The starting design is an 83-residue minibinder that rests three helices and some loop residues against a largely helical Sel1 repeat family protein from Pseudomonadota.

Target sequence: MRKITAEFKLAIEAYDAHDNVQAFRLMEECANEGDPAACFLAALWCKRGEGTDADPERSAFWISRLAALARRGDLDAQWNLSCMRRWGNEVIPRNVKIANRWLERAAEGGHGQAQHHLAWYYESGQYGYPIDLARANAWYERALKQEDPETLYLFAMREFRDGKPTEAAIGLLKRAAANGFSQAIYVLEEFGR

Starting binder: EARFAAILLEVFVLDQPLKRLSDNIYRIEIKYKGKEYLVFINVNEPFRPIVKDKDGNDLPLKERYDVERYVYEYFPFFFSLLQ

Folding the sequences together gives this model.
């Protein structure tokens, strides 16, 4: 999970304070420095005319910069493009085939969450993937080596017996929580652990 | 103020019913594997989407987790940007 910079937080604070001009200026600076989330947000605000005149060509420029980050190997850009291409949004049209290509590149590059979801698609047969449990398990193991909190959480769920967590499950939930997966925290609280 | 969180939800919840229940709490209606679910998001606890069935009842843990995975894929920047 990418850590938010101080400049990015200032842009968000300006936006929450309704200072759209300052929010956009700060966000474009983050985008110029190669932040994939900032590229997306700059594109969105350009398209909507928030903090700047509406400018569809400038919006498209920032989307092309996001894609360029992904082509150069930025794993977070690849993962987030896979998600946005899977569902589509105001600035990035839906295309599941492109989403799958970005997902696979992120997973091959070692992005833990991408590895988890690629494993899930081989397990379930979603999005045009064949059901292939061997490939699913191989990708889950790679995600586990990354300490992917979503994968730790899945493996914890496999260690429940009669609707209650074993000590192995508790250990896995605690590791997922330590990596910032809030759902693991709430399951631990649910069972008094 | 949750203005930034609202724009992210609006952008990523295209064509899905979104309802603001309070200043910080939103309800989203989703369909997954042929079933309808309610997803509650507190923008102050963005990594804890609360998933219920269409009637607002609790789900078995395995089913709840399965829908949570779908929700995390559905909002790619949302959960990381609202920390």
């Amino acid at each position: 999970m990418r850590k938010i910079t101080a400049e990015f937080k200032l842009a968000i604070e300006a936006y929450d304070a309704h200072d759209n001009v300052q929010a956009f200026r700060l966000m474009e600076e983050c985008a110029n420095e190669g932040d994939p989330a900032a590229c997306f947000l700059a594109a969105l605000w350009c398209k909507r005319g928030e903090g700047t005149d509406a400018d569809p060509e400038r919006s498209a420029f920032w989307i092309s910069r996001l894609a360029a980050l992904a082509r150069r190997g930025d794993l977070d850009a690849q993962w987030n493009l896979s998600c946005m291409r899977r569902w589509g949004n105001e600035v990035i049209p839906r295309n599941v085939k492109i989403a799958n290509r970005w997902l696979e590149r992120a997973a091959e590059g070692g992005h833990g969450q991408a590895q988890h979801h690629l494993a899930w698609y081989y397990e379930s047969g979603q999005y045009g993937y064949p059901i292939d449990l061997a490939r699913a398990n191989a990708w889950y193991e790679r995600a586990l080596k990354q300490e992917d909190p979503e994968t730790l959480y899945l493996f914890a769920m496999r260690e429940f017996r009669d609707g209650k967590p074993t000590e192995a499950a508790i250990g896995l939930l605690k590791r997922a929580a330590a990596n910032g997966f809030s759902q693991a925290i709430y399951v631990l609280e649910e069972f008094g652990r | 103020e949750a203005r930034f969180a609202a724009i992210l939800l609006e952008v990523f919840v295209l064509d899905q019913p979104l309802k603001r229940l309070s200043d910080n709490i939103y309800r989203i209606e989703i369909k997954y594997k042929g079933k309808e679910y309610l997803v509650f998001i507190n923008v102050n606890e963005p990594f804890r989407p609360i998933v219920k069935d269409k009637d607002g009842n609790d789900l078995p843990l395995k089913e709840r987790y399965d829908v949570e995975r779908y929700v995390y894929e559905y909002f790619p920047f949302f959960f990381s940007l609202l920390q």

Binder helix 1 lies against target Y15, F40 and L44. Helix 2 reaches from target W87 and W120 to E190, and helix 3 sits by target C83 and M84. All structures and binding outcomes here come from computation, not measurement. Each variant is made from, and compared with, the incumbent, the best design so far. Substitution positions always refer to the binder.

## Position 7

What does I to L at position 7 do?

It is predicted to strengthen binding and is carried forward. This helix 1 residue keeps target Y15 and L44 as neighbours and exchanges target R48 for W45. Leucine is the same size as isoleucine but branches farther from the backbone, which may suit both the helix and this hydrophobic patch.

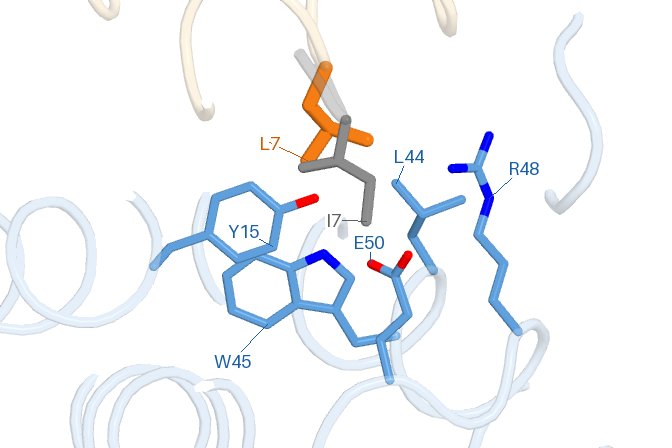
I to L at position 7 beside target Y15, L44, W45 and R48, with the old side chain gray, the new one orange and target residues blue. Here and below, any dashes link polar atoms that lie close in one sampled model; only those that persist from model to model count as bonds in the text.

## Positions 74 and 77

How do Y to I at position 74 and F to L at position 77 fare together?

The variant is predicted to bind far better and becomes the incumbent. In helix 2, I74 only grazes target W87, where tyrosine rests firmly. In helix 3, L77 keeps target M84, adds C83 and leaves A37, F40 and N80. Farther off, binder Y65 gains target V187, F191 and a hydrogen bond to E190. The smaller side chains may let the binder settle differently, but neither can be credited alone.

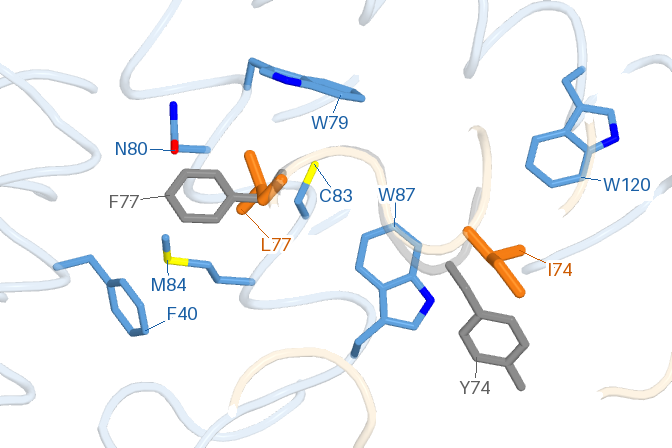
Y to I at position 74 and F to L at position 77, with target F40, N80, C83, M84, W87 and W120.

## Positions 68 and 82

What about E to S at position 68 with L to W at position 82?

The pair is predicted to weaken binding greatly and is dropped. Serine loses the hydrogen bond that glutamate makes from helix 2 to target Q183, and binder Y65 loses target F191 and its hydrogen bond to E190. Position 82, in helix 3, has no lasting target contact before or after. The missing bonds may matter, though an indirect effect of tryptophan is also possible.

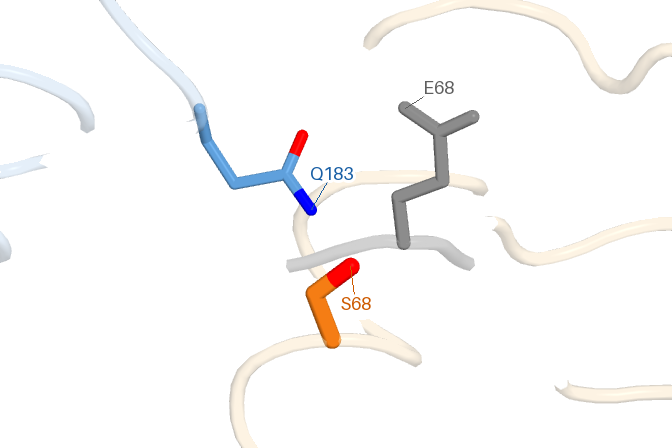
E to S at position 68, with target Q183.

## Position 64

What follows from R to Y at position 64?

This variant is predicted to bind worse, so arginine stays. From helix 2, R64 forms a salt bridge with target E190, whereas uncharged tyrosine finds no stable partner. Losing that charge pair is the likely cost.

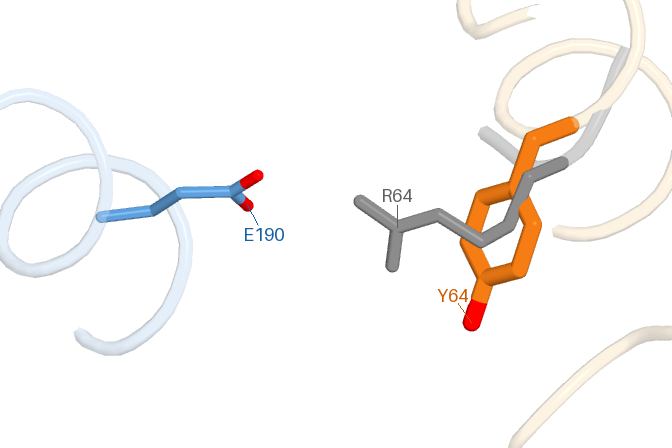
R to Y at position 64, with target E190.

## Position 61

How does L to V at position 61 compare?

Predicted binding is about the same, and the incumbent stands. Leucine in helix 2 leans on target F191, while the shorter valine only brushes target G163. The leucine contact appears dispensable.

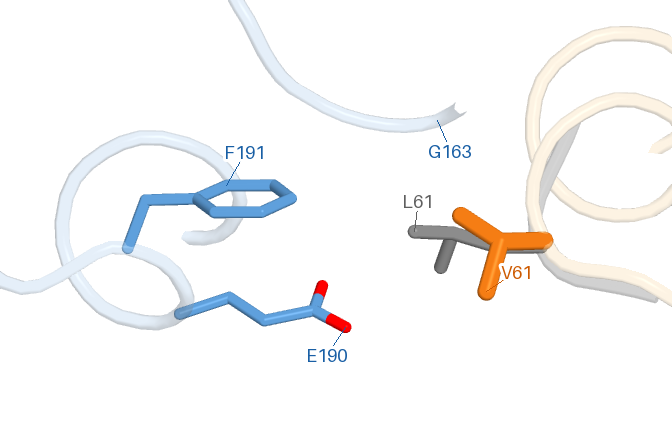
L to V at position 61, with target G163, E190 and F191.

## Position 64 again

What happens with R to M at position 64?

It is predicted to weaken binding sharply and is not kept. Methionine is long and flexible but neutral, and the salt bridge to target E190 disappears. Binder Y65 also loses target V187 and its hydrogen bond to E190. Together with the tyrosine result, this suggests that the positive charge matters.

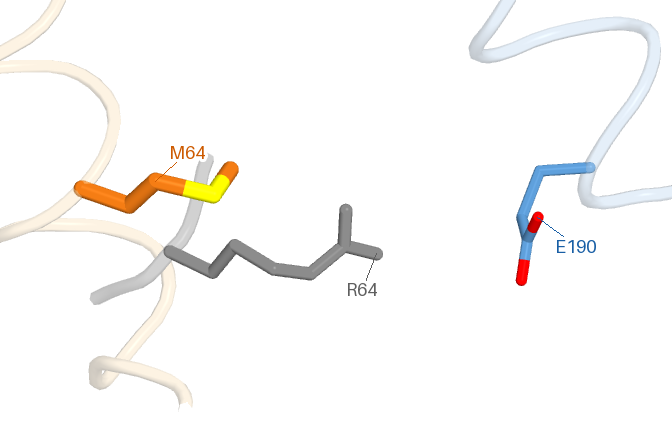
R to M at position 64, with target E190.

## Position 74

Where does I to M at position 74 leave the design?

Predicted binding hardly moves, so isoleucine remains. Methionine restores packing against target W87, which isoleucine only skims, suggesting that closer contact here adds little.

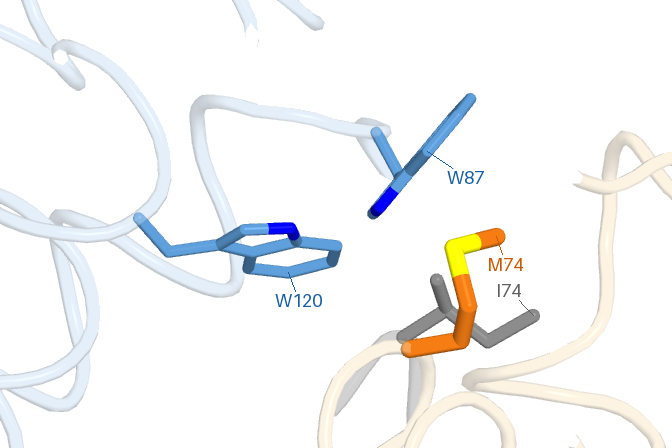
I to M at position 74, with target W87 and W120.

## Position 14

What is the effect of L to G at position 14?

The variant is predicted to bind better and takes over as incumbent. This loop position gives up its contact with target N89, and glycine scarcely reaches target W87. However, binder V11 now meets target N89, binder Q16 meets target W87, and binder L77 meets target N80. Glycine's small size and backbone freedom may let the surrounding residues fit more closely.

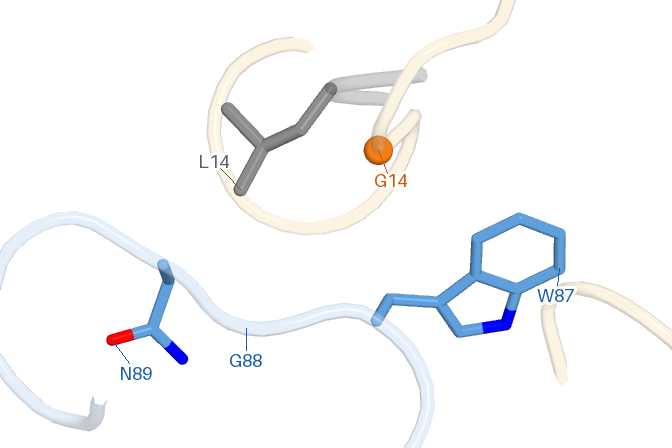
L to G at position 14, with target W87, G88 and N89.

## Position 81

What comes of L to V at position 81?

The variant is predicted to bind about as well and is not adopted. Valine in helix 3 keeps target A37 and adds target F8 and a backbone hydrogen bond to target R2. Binder V11 loses target N89. Extra contacts at one position need not improve the whole.

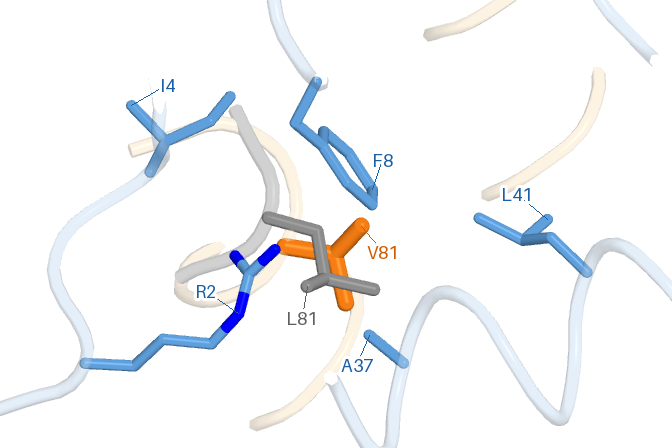
L to V at position 81, with target R2, F8 and A37.

## Position 83

How does Q to M at position 83 fare?

Predicted binding is essentially unchanged, and glutamine stays. The binder's terminal residue trades a hydrogen bond to the backbone of target G180 for glancing contacts, and binder R48 loses its salt bridge to target E189. Neither interaction seems essential.

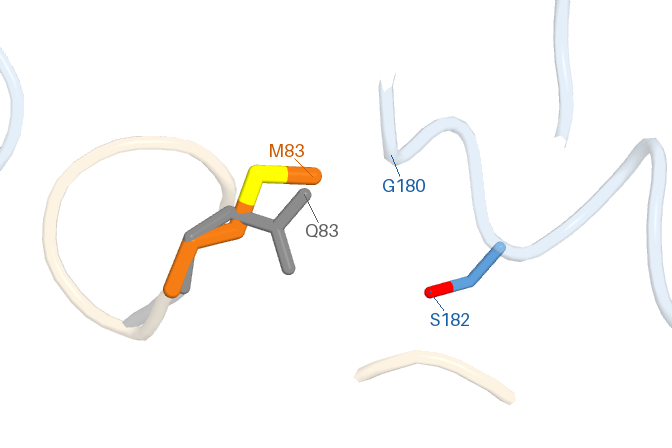
Q to M at position 83, with target G180 and S182.

## Position 2

What does A to G at position 2 do?

It leaves predicted binding level, so alanine is retained. Both residues make only faint contact with target D16, so the methyl group probably contributes little to the interface.

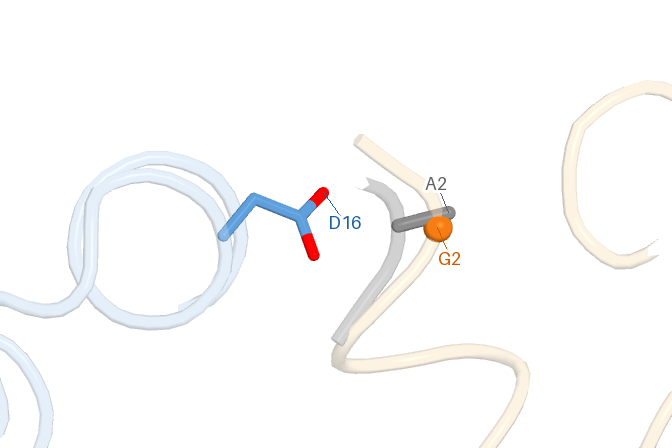
A to G at position 2, with target D16.

## Position 77

What about L to R at position 77?

This variant is predicted to bind far worse and is set aside. Leucine nestles against target N80, C83 and M84, of which arginine keeps only C83. Binder F12 also loses target M84. A long, charged side chain probably fits poorly in this largely nonpolar site.

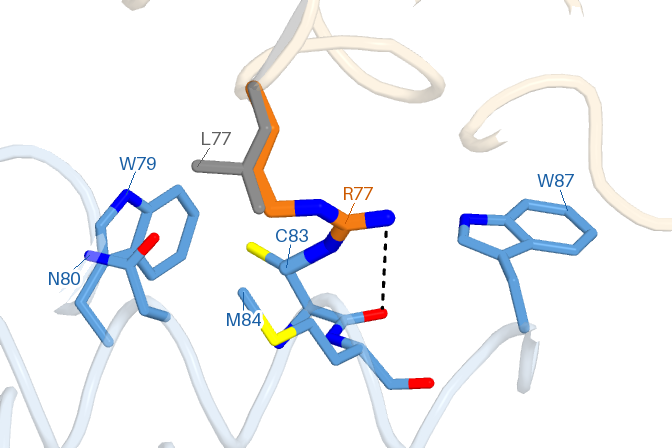
L to R at position 77, with target N80, C83 and M84.

## Position 16

How does Q to L at position 16 compare?

Binding is predicted to stay much the same, and the incumbent holds. Either side chain lies against target W87 from the binder's loop, so this contact apparently accepts polar and nonpolar residues alike.

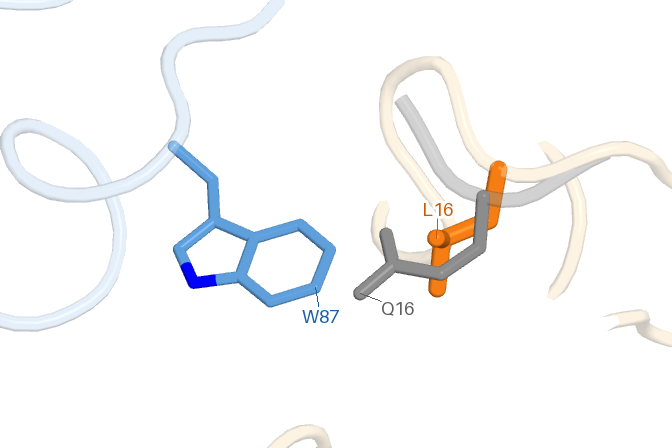
Q to L at position 16, with target W87.

## Position 7 again

What follows from L to Y at position 7?

The substitution is predicted to weaken binding by a large margin, so leucine stays. Tyrosine keeps target Y15 and W45, adds a hydrogen bond to W45 and reaches target R48, but loses target L44. Binder F12 and Y65 lose packing against target M84 and E190, respectively. The ring may be too bulky, shifting the binder at a cost the new bond cannot repay.

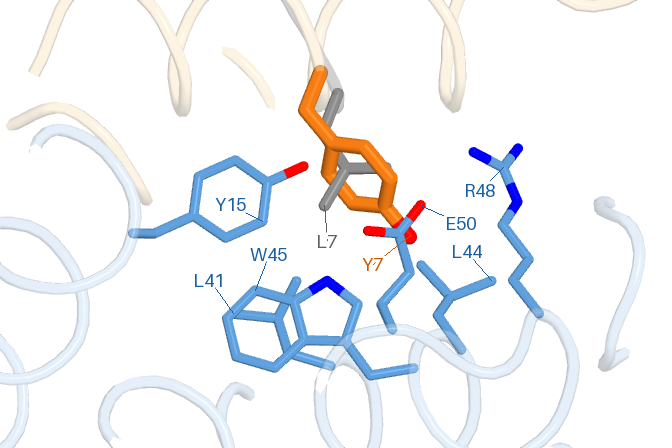
L to Y at position 7, with target Y15, L44, W45 and R48.

## Position 76

What happens with P to F at position 76?

The variant is predicted to bind worse and is discarded. Proline in helix 3 sits against target W79 and C83, while phenylalanine keeps W79 and swaps C83 for Q113. Binder F12 and Q16 lose target M84 and W87, respectively. Compact, rigid proline may seat this region better.

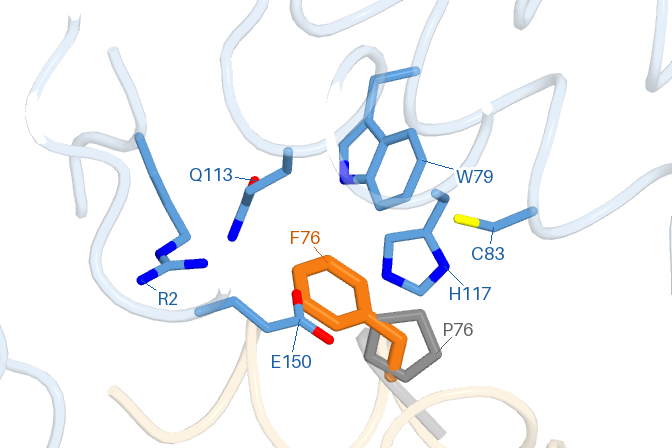
P to F at position 76, with target W79, C83 and Q113.

## Position 72

What is the effect of Y to T at position 72?

There is little predicted difference in binding, and tyrosine remains. Its ring extends from helix 2 onto target Q183, whereas threonine only skirts target E150, F181 and Q183. Binder E10 gains a salt bridge to target R48, so the lost packing may be either minor or offset.

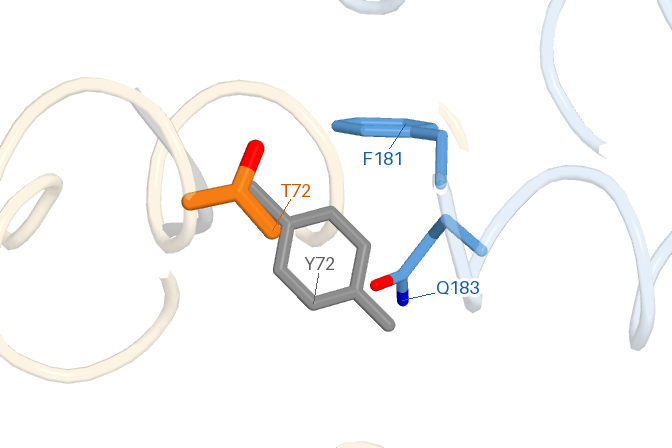
Y to T at position 72, with target F181 and Q183.

## Positions 4 and 73

How do F to Y at position 4 and E to R at position 73 fare together?

The variant is predicted to bind about equally well, and neither substitution is kept. In helix 1, tyrosine retains target I12, L41 and the backbone hydrogen bond to D16, but loses Y15. In helix 2, arginine keeps target H116 and W120, adds a hydrogen bond to Y140 and removes a negative charge near E150. The substitutions could cancel out, or each could be neutral.

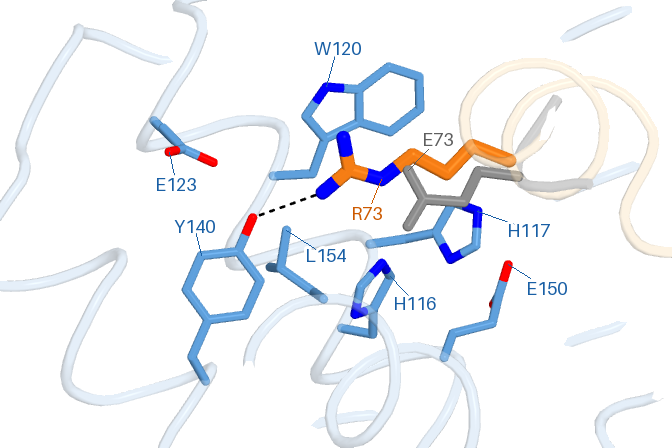
E to R at position 73, with target H116, W120, Y140 and E150.

## Position 3

What comes of R to K at position 3?

Predicted binding holds steady, and arginine stays in helix 1. Lysine loses hydrogen bonds to target H18 and the Y15 backbone, yet still lies against both residues and keeps the bonds to target D16 and N20. That shared set of contacts seems sufficient.

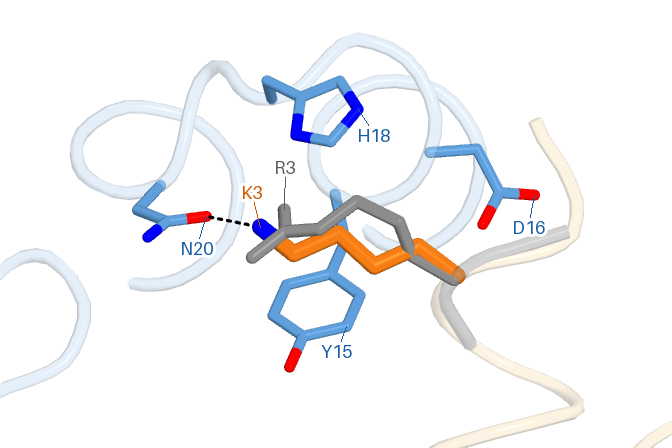
R to K at position 3, with target Y15, D16, H18 and N20.

## The resulting design

Which design ranks highest?

It combines I to L at position 7, L to G at position 14, Y to I at position 74 and F to L at position 77. It is predicted to bind far better than the start, and its interface is modelled with confidence.

Final binder: EARFAALLLEVFVGDQPLKRLSDNIYRIEIKYKGKEYLVFINVNEPFRPIVKDKDGNDLPLKERYDVERYVYEIFPLFFSLLQ

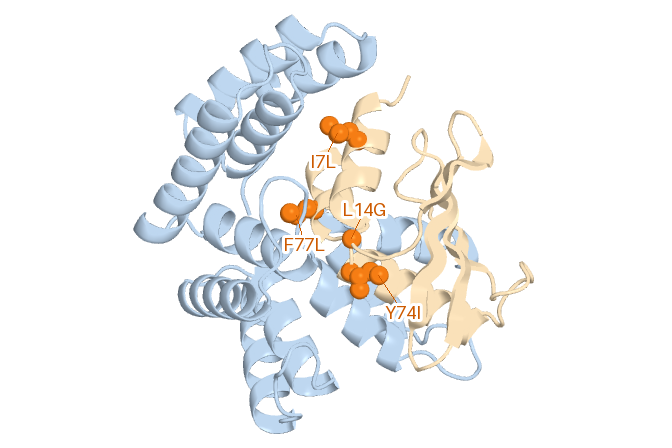
The whole final complex, with the target pale blue, the binder pale orange and side chains that differ from the start as orange spheres.

What does this target want from a binder?

The predictions favor medium-sized hydrophobic side chains at two patches: leucine at position 7 against target Y15, L44 and W45, and leucine at position 77 against target N80, C83 and M84, though the gain from L77 is inseparable from that of I74. They also favor proline at position 76, glycine at loop position 14 and a positive arginine at position 64 opposite target E190. Neighbouring binder Y65 appears important too, since its contacts around target E190 grow or shrink with several of the largest predicted changes, although it is never substituted itself.

Positions 2, 3, 16, 61, 72, 81 and 83 tolerate the alternatives tried, and position 74 accepts isoleucine or methionine. The predictions argue against bulky aromatic rings at positions 7 and 76, arginine at 77, an uncharged residue at 64, and serine at 68 combined with tryptophan at 82.